Editing a minibinder against a NUDIX hydrolase domain

The target was a NUDIX hydrolase domain-containing protein from Sinorhizobium.

Target sequence: MSPDAQKVLIYATWRGSLLVFDEPDFPEIELQVPGGTIEPGESPEGAARREFFEETGLTLPDTATQFATRDFRYGKGDREICHRRHYFHVALEGEQRQT

Starting binder: RIRHFQFQFGNYLIDVVVFDDDDDERFFFISMADPDDDELRRRRRRSRRMRFATRDQLRLRSRISFEITDDDDDTVTVVFRDRDGELTVELELQ

This is the structural model for those sequences.
């Protein structure tokens, strides 16, 4: 069964911390990791690299690995939608700039 | 070592990612798998801030709370709570 969409999520760690996004003006909104939809003709690895750069400005190191693939099924209106989620991890090295 | 667990609690799909590195302690990132589409994610990204969050800052900020109890090196128990109920799960980390 083919999913309706495929997604990548990137868990980037640095010195016991995780790279996340929040919304300071809306603190009730949950923290999120970088990610997005895999585009036509794109591999999960390619999408992870593209989304990571688009969202963080960082180049995803070649050491990044996929550690899970999960189908997420949910109802939207009267339909069931299936997203295939690809989970990547990378341990970032060196100094990381925090602004 | 990184483990992923996914389960249903009420109307929410919960992601649990467990990091068990060379460091002394594991840490957990627990989030709701948001069923929204890419449009909602893109809208949020325009107003958001990137940062590195320590384990003390990686708390679920929704209406769901959780408690983690280490049973042993291979198993942890997590209790999720909202206003209406409670869910207990045991996670096998080996």
């Amino acid at each position: 069964m083919s999913p309706d969409a495929q997604k990548v999520l990137i868990y980037a760690t640095w010195r016991g911390s995780l790279l996340v996004f929040d919304e300071p003006d809306f603190p009730e909104i949950e923290l999120q990791v970088p990610g997005g939809t895999i585009e036509p003709g794109e591999s999960p690895e390619g999408a992870a690299r593209r989304e990571f750069f688009e969202e963080t400005g960082l180049t995803l190191p070649d050491t990044a690995t996929q550690f899970a693939t999960r189908d997420f099924r949910y109802g939207k209106g009267d339909r069931e939608i299936c997203h295939r989620r690809h989970y990547f991890h990378v341990a970032l090295e060196g100094e990381q700039r925090q602004t | 070592r990184i483990r992923h667990f996914q389960f249903q609690f009420g109307n929410y799909l919960i992601d649990v990612v467990v990091f068990d590195d060379d460091d002394d302690e594991r840490f957990f990132f627990i989030s709701m798998a948001d069923p929204d589409d890419d449009e909602l994610r893109r809208r949020r990204r325009r107003s958001r801030r990137m940062r590195f969050a320590t384990r003390d800052q990686l708390r679920l900020r929704s209406r769901i709370s959780f408690e983690i109890t280490d049973d042993d090196d291979d198993t942890v128990t997590v209790v999720f709570r909202d206003r209406d109920g409670e869910l207990t799960v045991e996670l096998e980390l080996q």

All structures and outcomes here were computed predictions, not laboratory measurements.

The first mutant, L13→W, A33→M, L58→F and R61→A, was predicted to be neutral. The new aromatic side chains kept the old partners, target F72 and L18, and M33 reached target R85 as well as F72. Alanine at 61 gave up a hydrogen bond to the target P27 backbone. The added bulk brought no net gain, and the starting design remained the running best.

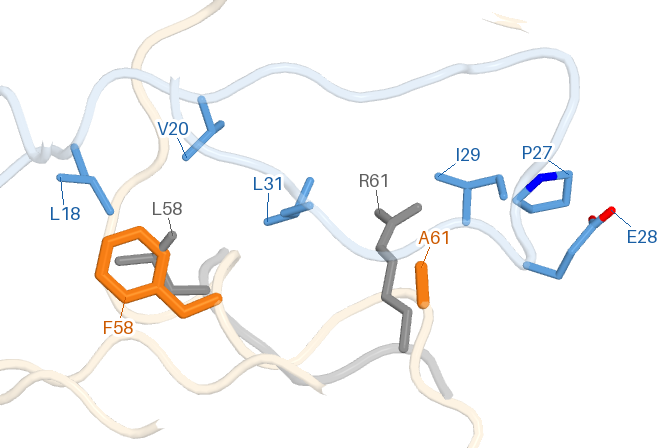
R61→A and L58→F near target L18, V20, P27 and L31, with old side chains gray, new ones orange and target residues blue. These views use one predicted model apiece and draw its polar contacts as dashes; the description keeps to bonds found in a majority of the models.

Together, Q8→E, F28→Y, M32→T and R63→Q were predicted to be beneficial. Threonine kept methionine's contacts with target E30 and added a hydrogen bond, its hydroxyl being a natural partner for an acidic residue. The other edited positions had no stable contacts, so this bond is a plausible, though unisolated, cause. All four edits entered the running best.

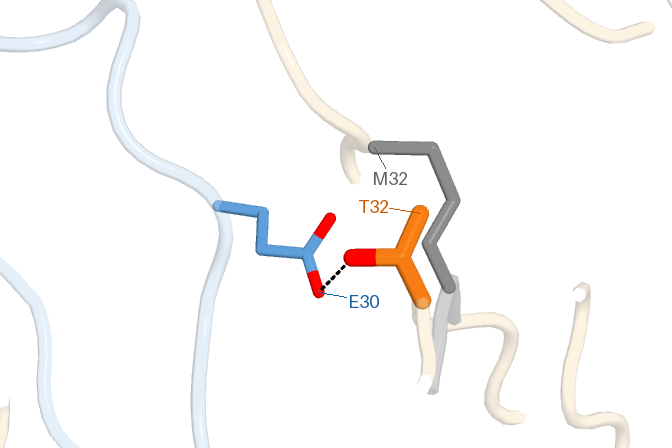
M32→T beside target E30.

R41→F with L60→M came out neutral in the prediction and was not kept. Binder R41 had formed a salt bridge with target E55, bonded to the V33 backbone and rested against G35. Phenylalanine did none of this, while position 60 had little contact to lose. The arginine's interactions were apparently dispensable in this setting.

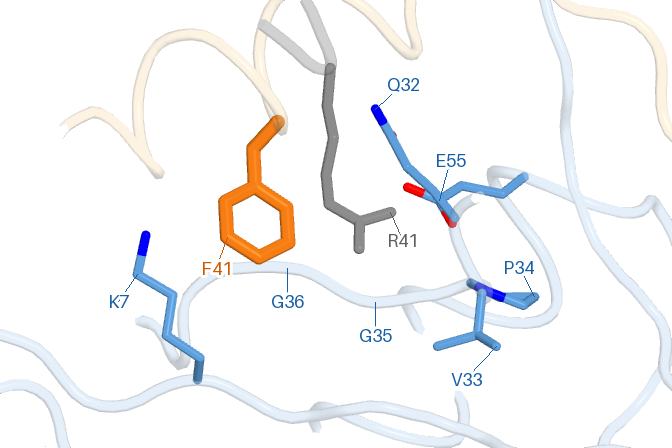
R41→F near target V33, G35 and E55.

The prediction for R41→L with R49→L was deleterious. Binder L41 exchanged the arginine's interactions for contact with target Q32. L49 preserved the backbone pairing with target D22 but lost the salt bridge to it and the contact with P24. Since R41 had just been replaced without net cost, position 49 was the likelier source.

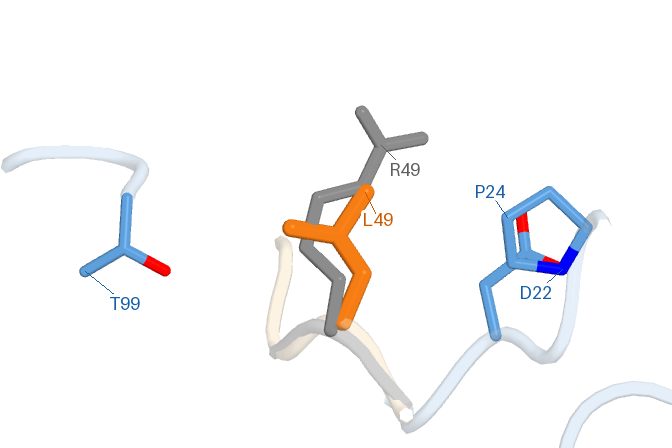
R49→L beside target D22, P24 and T99.

A mutant carrying T32→H and A53→H was predicted to be deleterious. H32 retained the interactions with target E30, and H53 kept its backbone bond to target L18 while reaching V20 and L31. These local contacts do not explain the result, although a salt bridge from binder D37 to target R85 disappeared elsewhere.

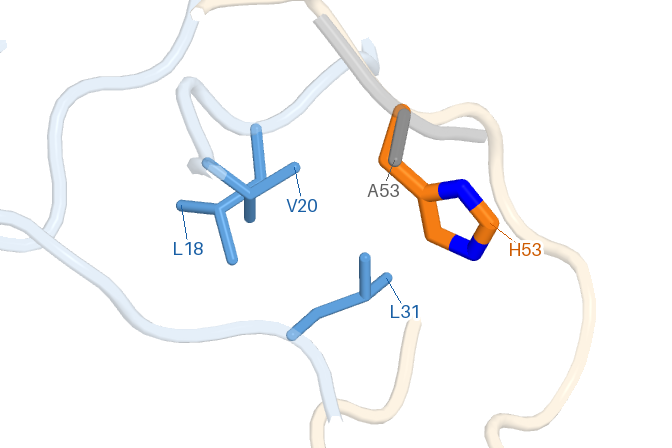
A53→H among target L18, V20 and L31.

Pairing P35→M with S47→R had a deleterious predicted effect. Methionine lay against target Y74 as proline had. Binder S47, however, had hydrogen-bonded to target E23, whereas arginine only grazed that acidic stretch. Its charge was complementary, but its length may have suited the site less well than a short hydroxyl.

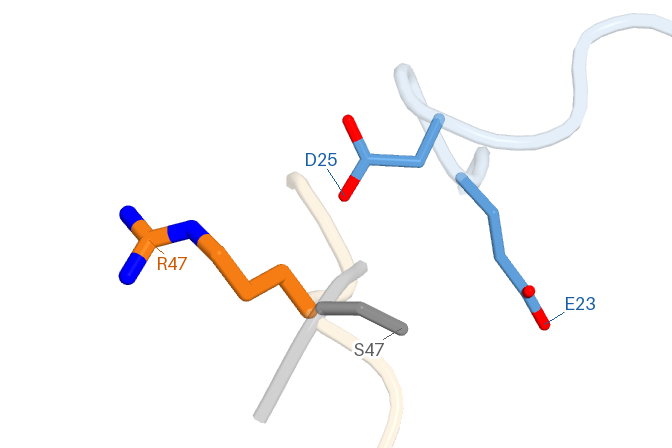
S47→R near target E23 and D25.

The combination F29→Y, R41→K, R48→E and R59→A was predicted to be deleterious. Y29 gained a hydrogen bond to the target L31 backbone but lost some packing, the other three positions lost their stable contacts, and the binder shifted. Both R41 and R48 had paired with target E55, so removing both bridges and introducing a like charge may have been costly.

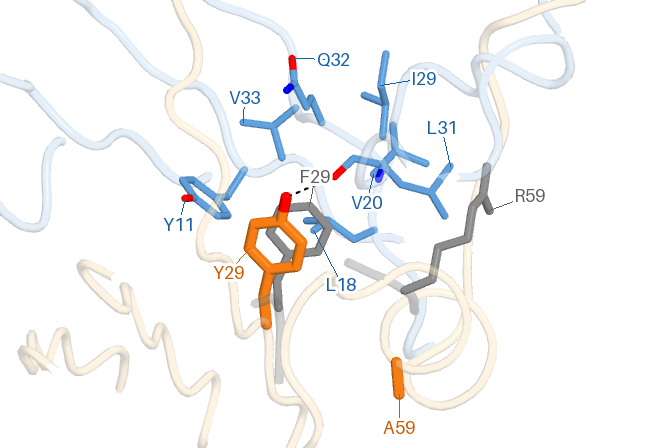
F29→Y and R59→A with target Y11, L18, I29, L31 and V33.

For S31→L with M50→Q, the predicted effect was beneficial. Serine had only brushed target E30, whereas leucine settled against target Y11, a suitable surface for a nonpolar side chain. Q50 kept methionine's contacts with target L19, F21 and T56, and its backbone bonded to T99. The binder also shifted, so neither edit could take sole credit. This mutant became the running best.

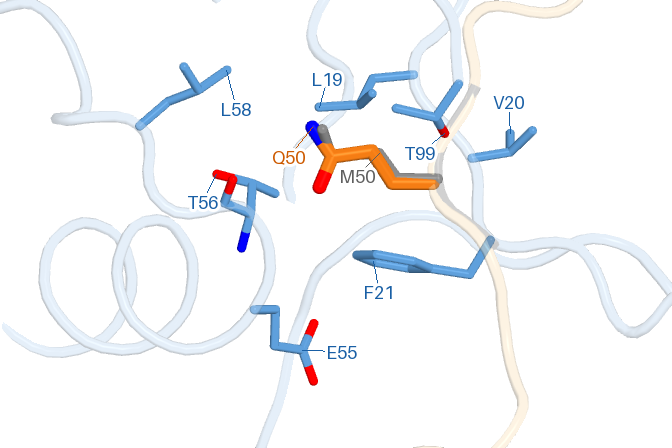
M50→Q among target L19, F21, T56 and T99.

A53→L with L58→Q was predicted to be deleterious. Binder L58 had covered target L18 and L31, and glutamine abandoned that hydrophobic patch. L53 kept its backbone bond and reached target V20 and L31, much as histidine had. Lost nonpolar contact at 58, crowding at 53, or both could account for the outcome.

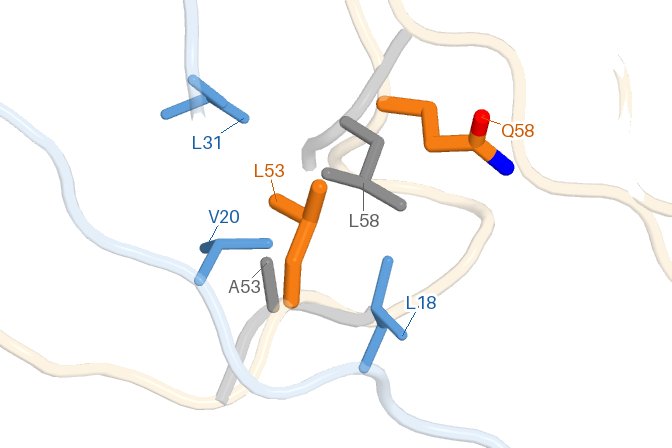
A53→L and L58→Q beside target L18, V20 and L31.

The edits F19→D and Q50→M were predicted to be strongly deleterious. Binder F19 had leaned on target H89, which aspartate scarcely reached. Restoring methionine at 50 preserved the packing but lost the bond to target T99. Because methionine had served in earlier running bests, exchanging an aromatic ring for a charge probably did more of the damage.

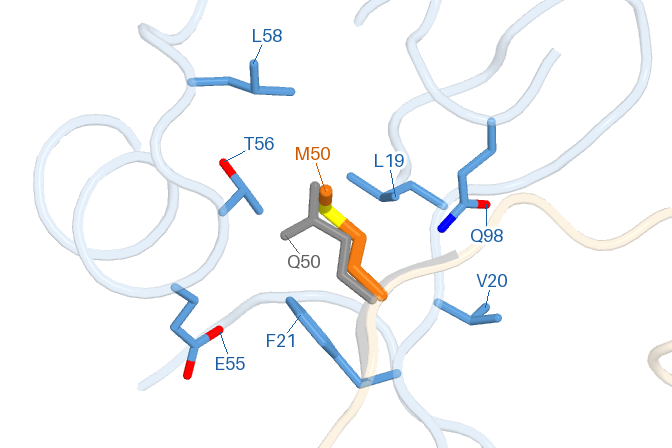
Q50→M among target L19, F21 and T56.

R51→V with R55→K gave a beneficial prediction. Valine surrendered a salt bridge to target D22, kept the backbone pairing with V20 and added side-chain contact with it. Position 55 had no stable contact either way. Valine favors strands and matches a nonpolar neighbor, which may explain the gain. Both edits were carried into the running best.

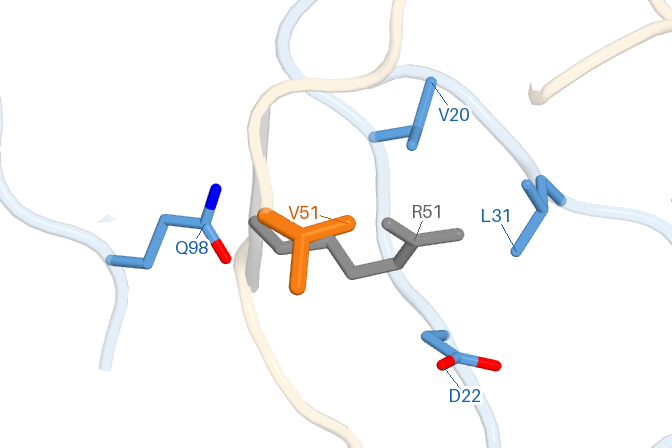
R51→V near target V20, D22 and L31.

With H4→L and D34→I, the mutant was predicted to be deleterious. Histidine's side chain had hydrogen-bonded to target R70 and Y87. Leucine retained the backbone bond to R70 and much of the packing, but lost those side-chain bonds and contact with F67. A new contact between binder I34 and target Q32 apparently did not compensate.

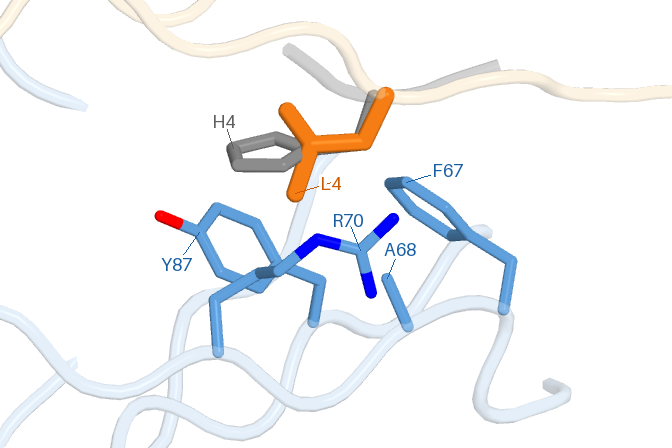
H4→L among target F67, A68, R70 and Y87.

Combining D15→L, D38→Y, R41→I and R49→N was predicted to be strongly deleterious. The original residues had formed salt bridges with target R85, K7, E55 and D22, respectively. The mutant could not be placed reliably on the target, so its contacts were unknown. Removing so many charge pairs at once was a plausible cause.

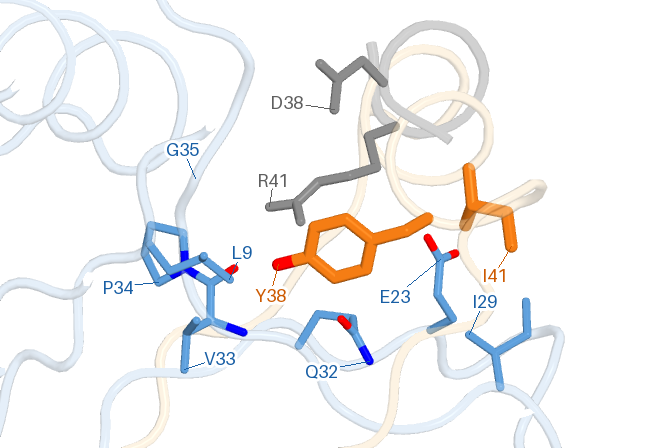
R41→I and D38→Y, laid onto the earlier design's pose, near target Q32, V33 and G35.

A deleterious effect was predicted for D38→E with R41→S. Binder D38 had paired with target K7 and hydrogen-bonded to T37, but the longer glutamate turned to R85. Serine bonded to target E23 in place of V33 and E55. Conserving the charge at 38 did not conserve its partners, suggesting that reach mattered too.

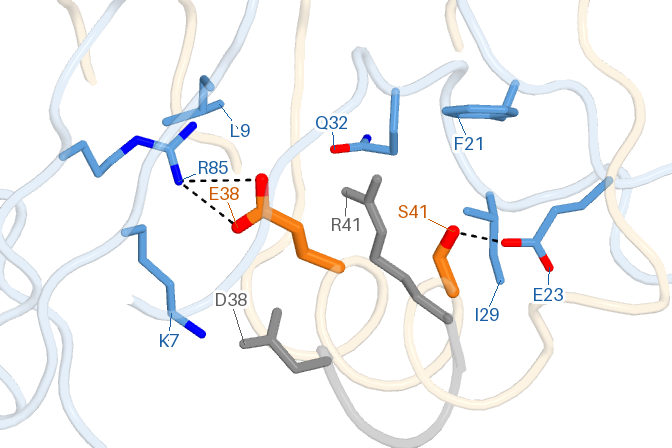
R41→S and D38→E with target K7, E23 and R85.

The mutant with P35→G and V51→G was predicted to be strongly deleterious. Proline's contacts with target F72 and Y74 vanished, as did valine's side-chain contact with target V20, although the backbone pairing survived. Glycine offers little packing surface and makes a chain more flexible, and both effects may have contributed.

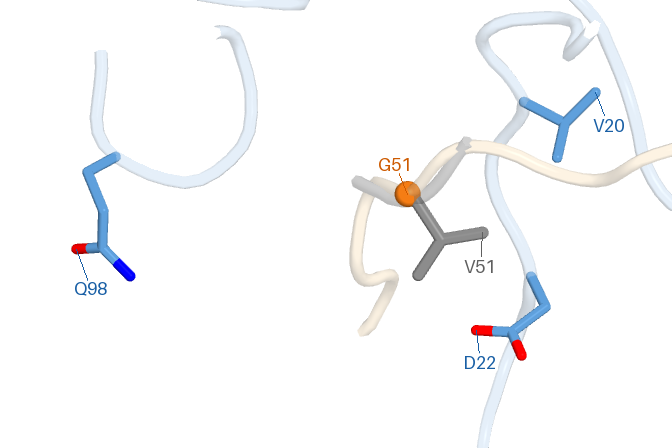
V51→G near target V20, D22 and Q98.

For I2→E with Y12→M, the prediction was strongly deleterious. Glutamate still touched target F67 and H89 and even hydrogen-bonded to H89, while M12 lost tyrosine's contact with target E30. The new bond may not have repaid the cost of drawing a charged group out of water and against an aromatic surface.

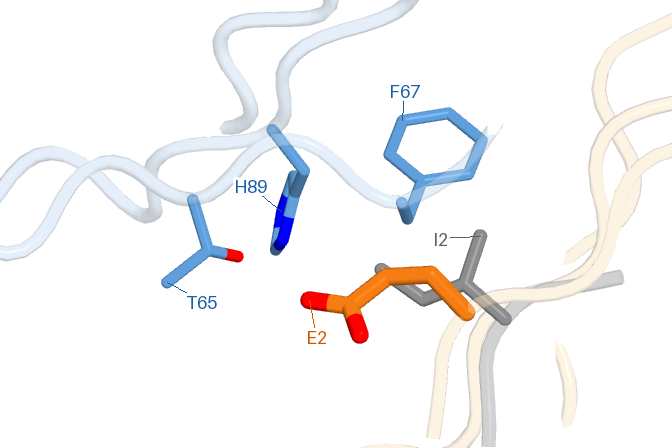
I2→E beside target T65, F67 and H89.

I2→Y and R49→A together were predicted to be strongly deleterious. Tyrosine kept isoleucine's partners, target F67 and H89. Alanine, like leucine before it, held the backbone pairing with target D22 but lost the salt bridge and the P24 contact. This again implicated binder R49, though a poor fit of tyrosine could not be excluded.

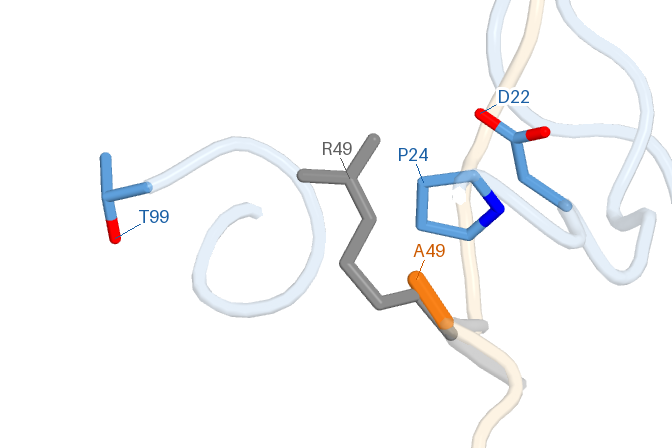
R49→A beside target D22, P24 and T99.

The set R41→N, R44→E, Q50→R and F52→I had a strongly deleterious predicted effect. Binder F52 had nestled among target W14, L19, L92 and Q96, and Q50 against L19, F21 and T56. Their replacements only skimmed the target, N41 and E44 made no stable contacts, and the binder shifted. Lost packing along the strand bearing 50 and 52 was a likely contributor.

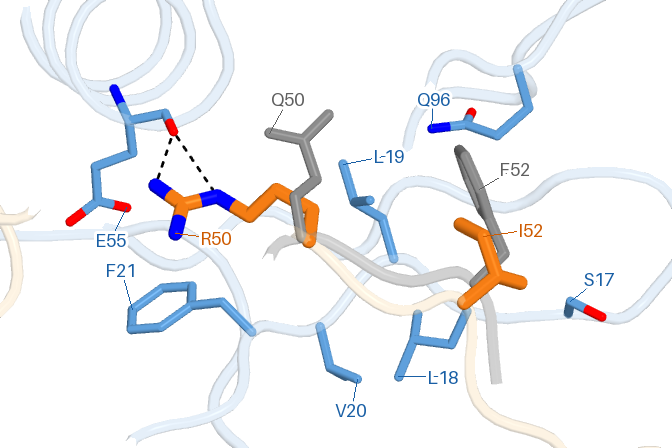
F52→I and Q50→R near target L18, L19, F21 and Q96.

L13→E with V17→I was predicted to be strongly deleterious. E13 stayed against target F72 and gained a salt bridge to R85 and a hydrogen bond to Y87, while I17 kept valine's partners, target Y11 and F67. Those contacts do not explain the decline. A second acid may have competed with binder D15 for target R85 and Y87, or isoleucine may have crowded its site.

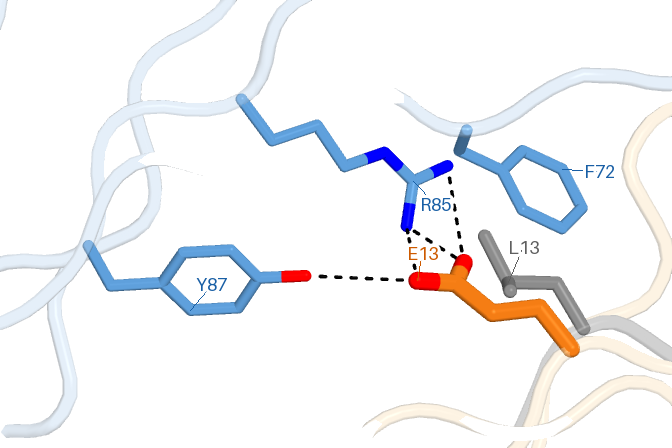
L13→E among target F72, R85 and Y87.

The overall best design carried Q8→E, F28→Y, S31→L, M32→T, M50→Q, R51→V, R55→K and R63→Q. It was predicted to be far better than the start, with a confidently modelled interface.

Final binder: RIRHFQFEFGNYLIDVVVFDDDDDERFYFILTADPDDDELRRRRRRSRRQVFATKDQLRLRSQISFEITDDDDDTVTVVFRDRDGELTVELELQ

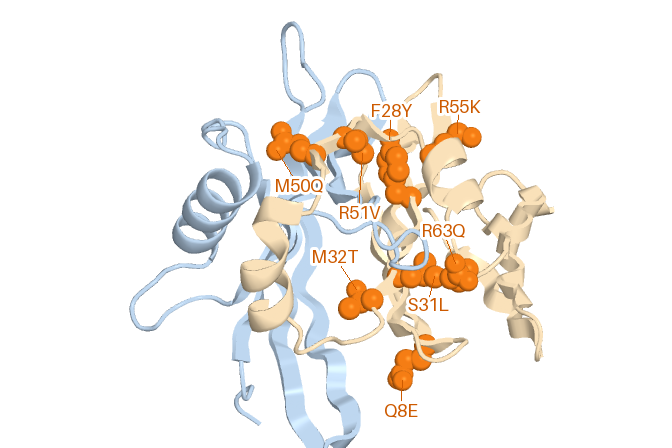
The final complex, with the target pale blue, the binder pale orange and side chains that differ from the start as orange spheres.

Because edits always came in groups, the preferences of single positions remain inferences. The predictions favored a binder strand at 49 to 53 paired with the target backbone at L18, V20 and D22. Along it, they favored arginine at 49 for target D22, glutamine at 50, valine at 51 against target V20, an aromatic ring at 52 by target W14, and a small residue at 53. Nearby, nonpolar binder residues at 58 and 35 suited target L18 and Y74, respectively.

Across the target surface from F67 to H89, the predictions favored hydrophobic binder residues I2, L13, V17 and F19, with H4 and D15 supplying polar bonds. Elsewhere they favored short side chains, binder D38 for target K7 and T37 and binder S47 for target E23, and a positive partner for target E55. Binder L31 and T32 arrived in beneficial mutants, though their initial contacts did not persist. The changes to avoid, by these predictions, were charges at hydrophobic positions, glycine at packing sites and the removal of several salt bridges at once.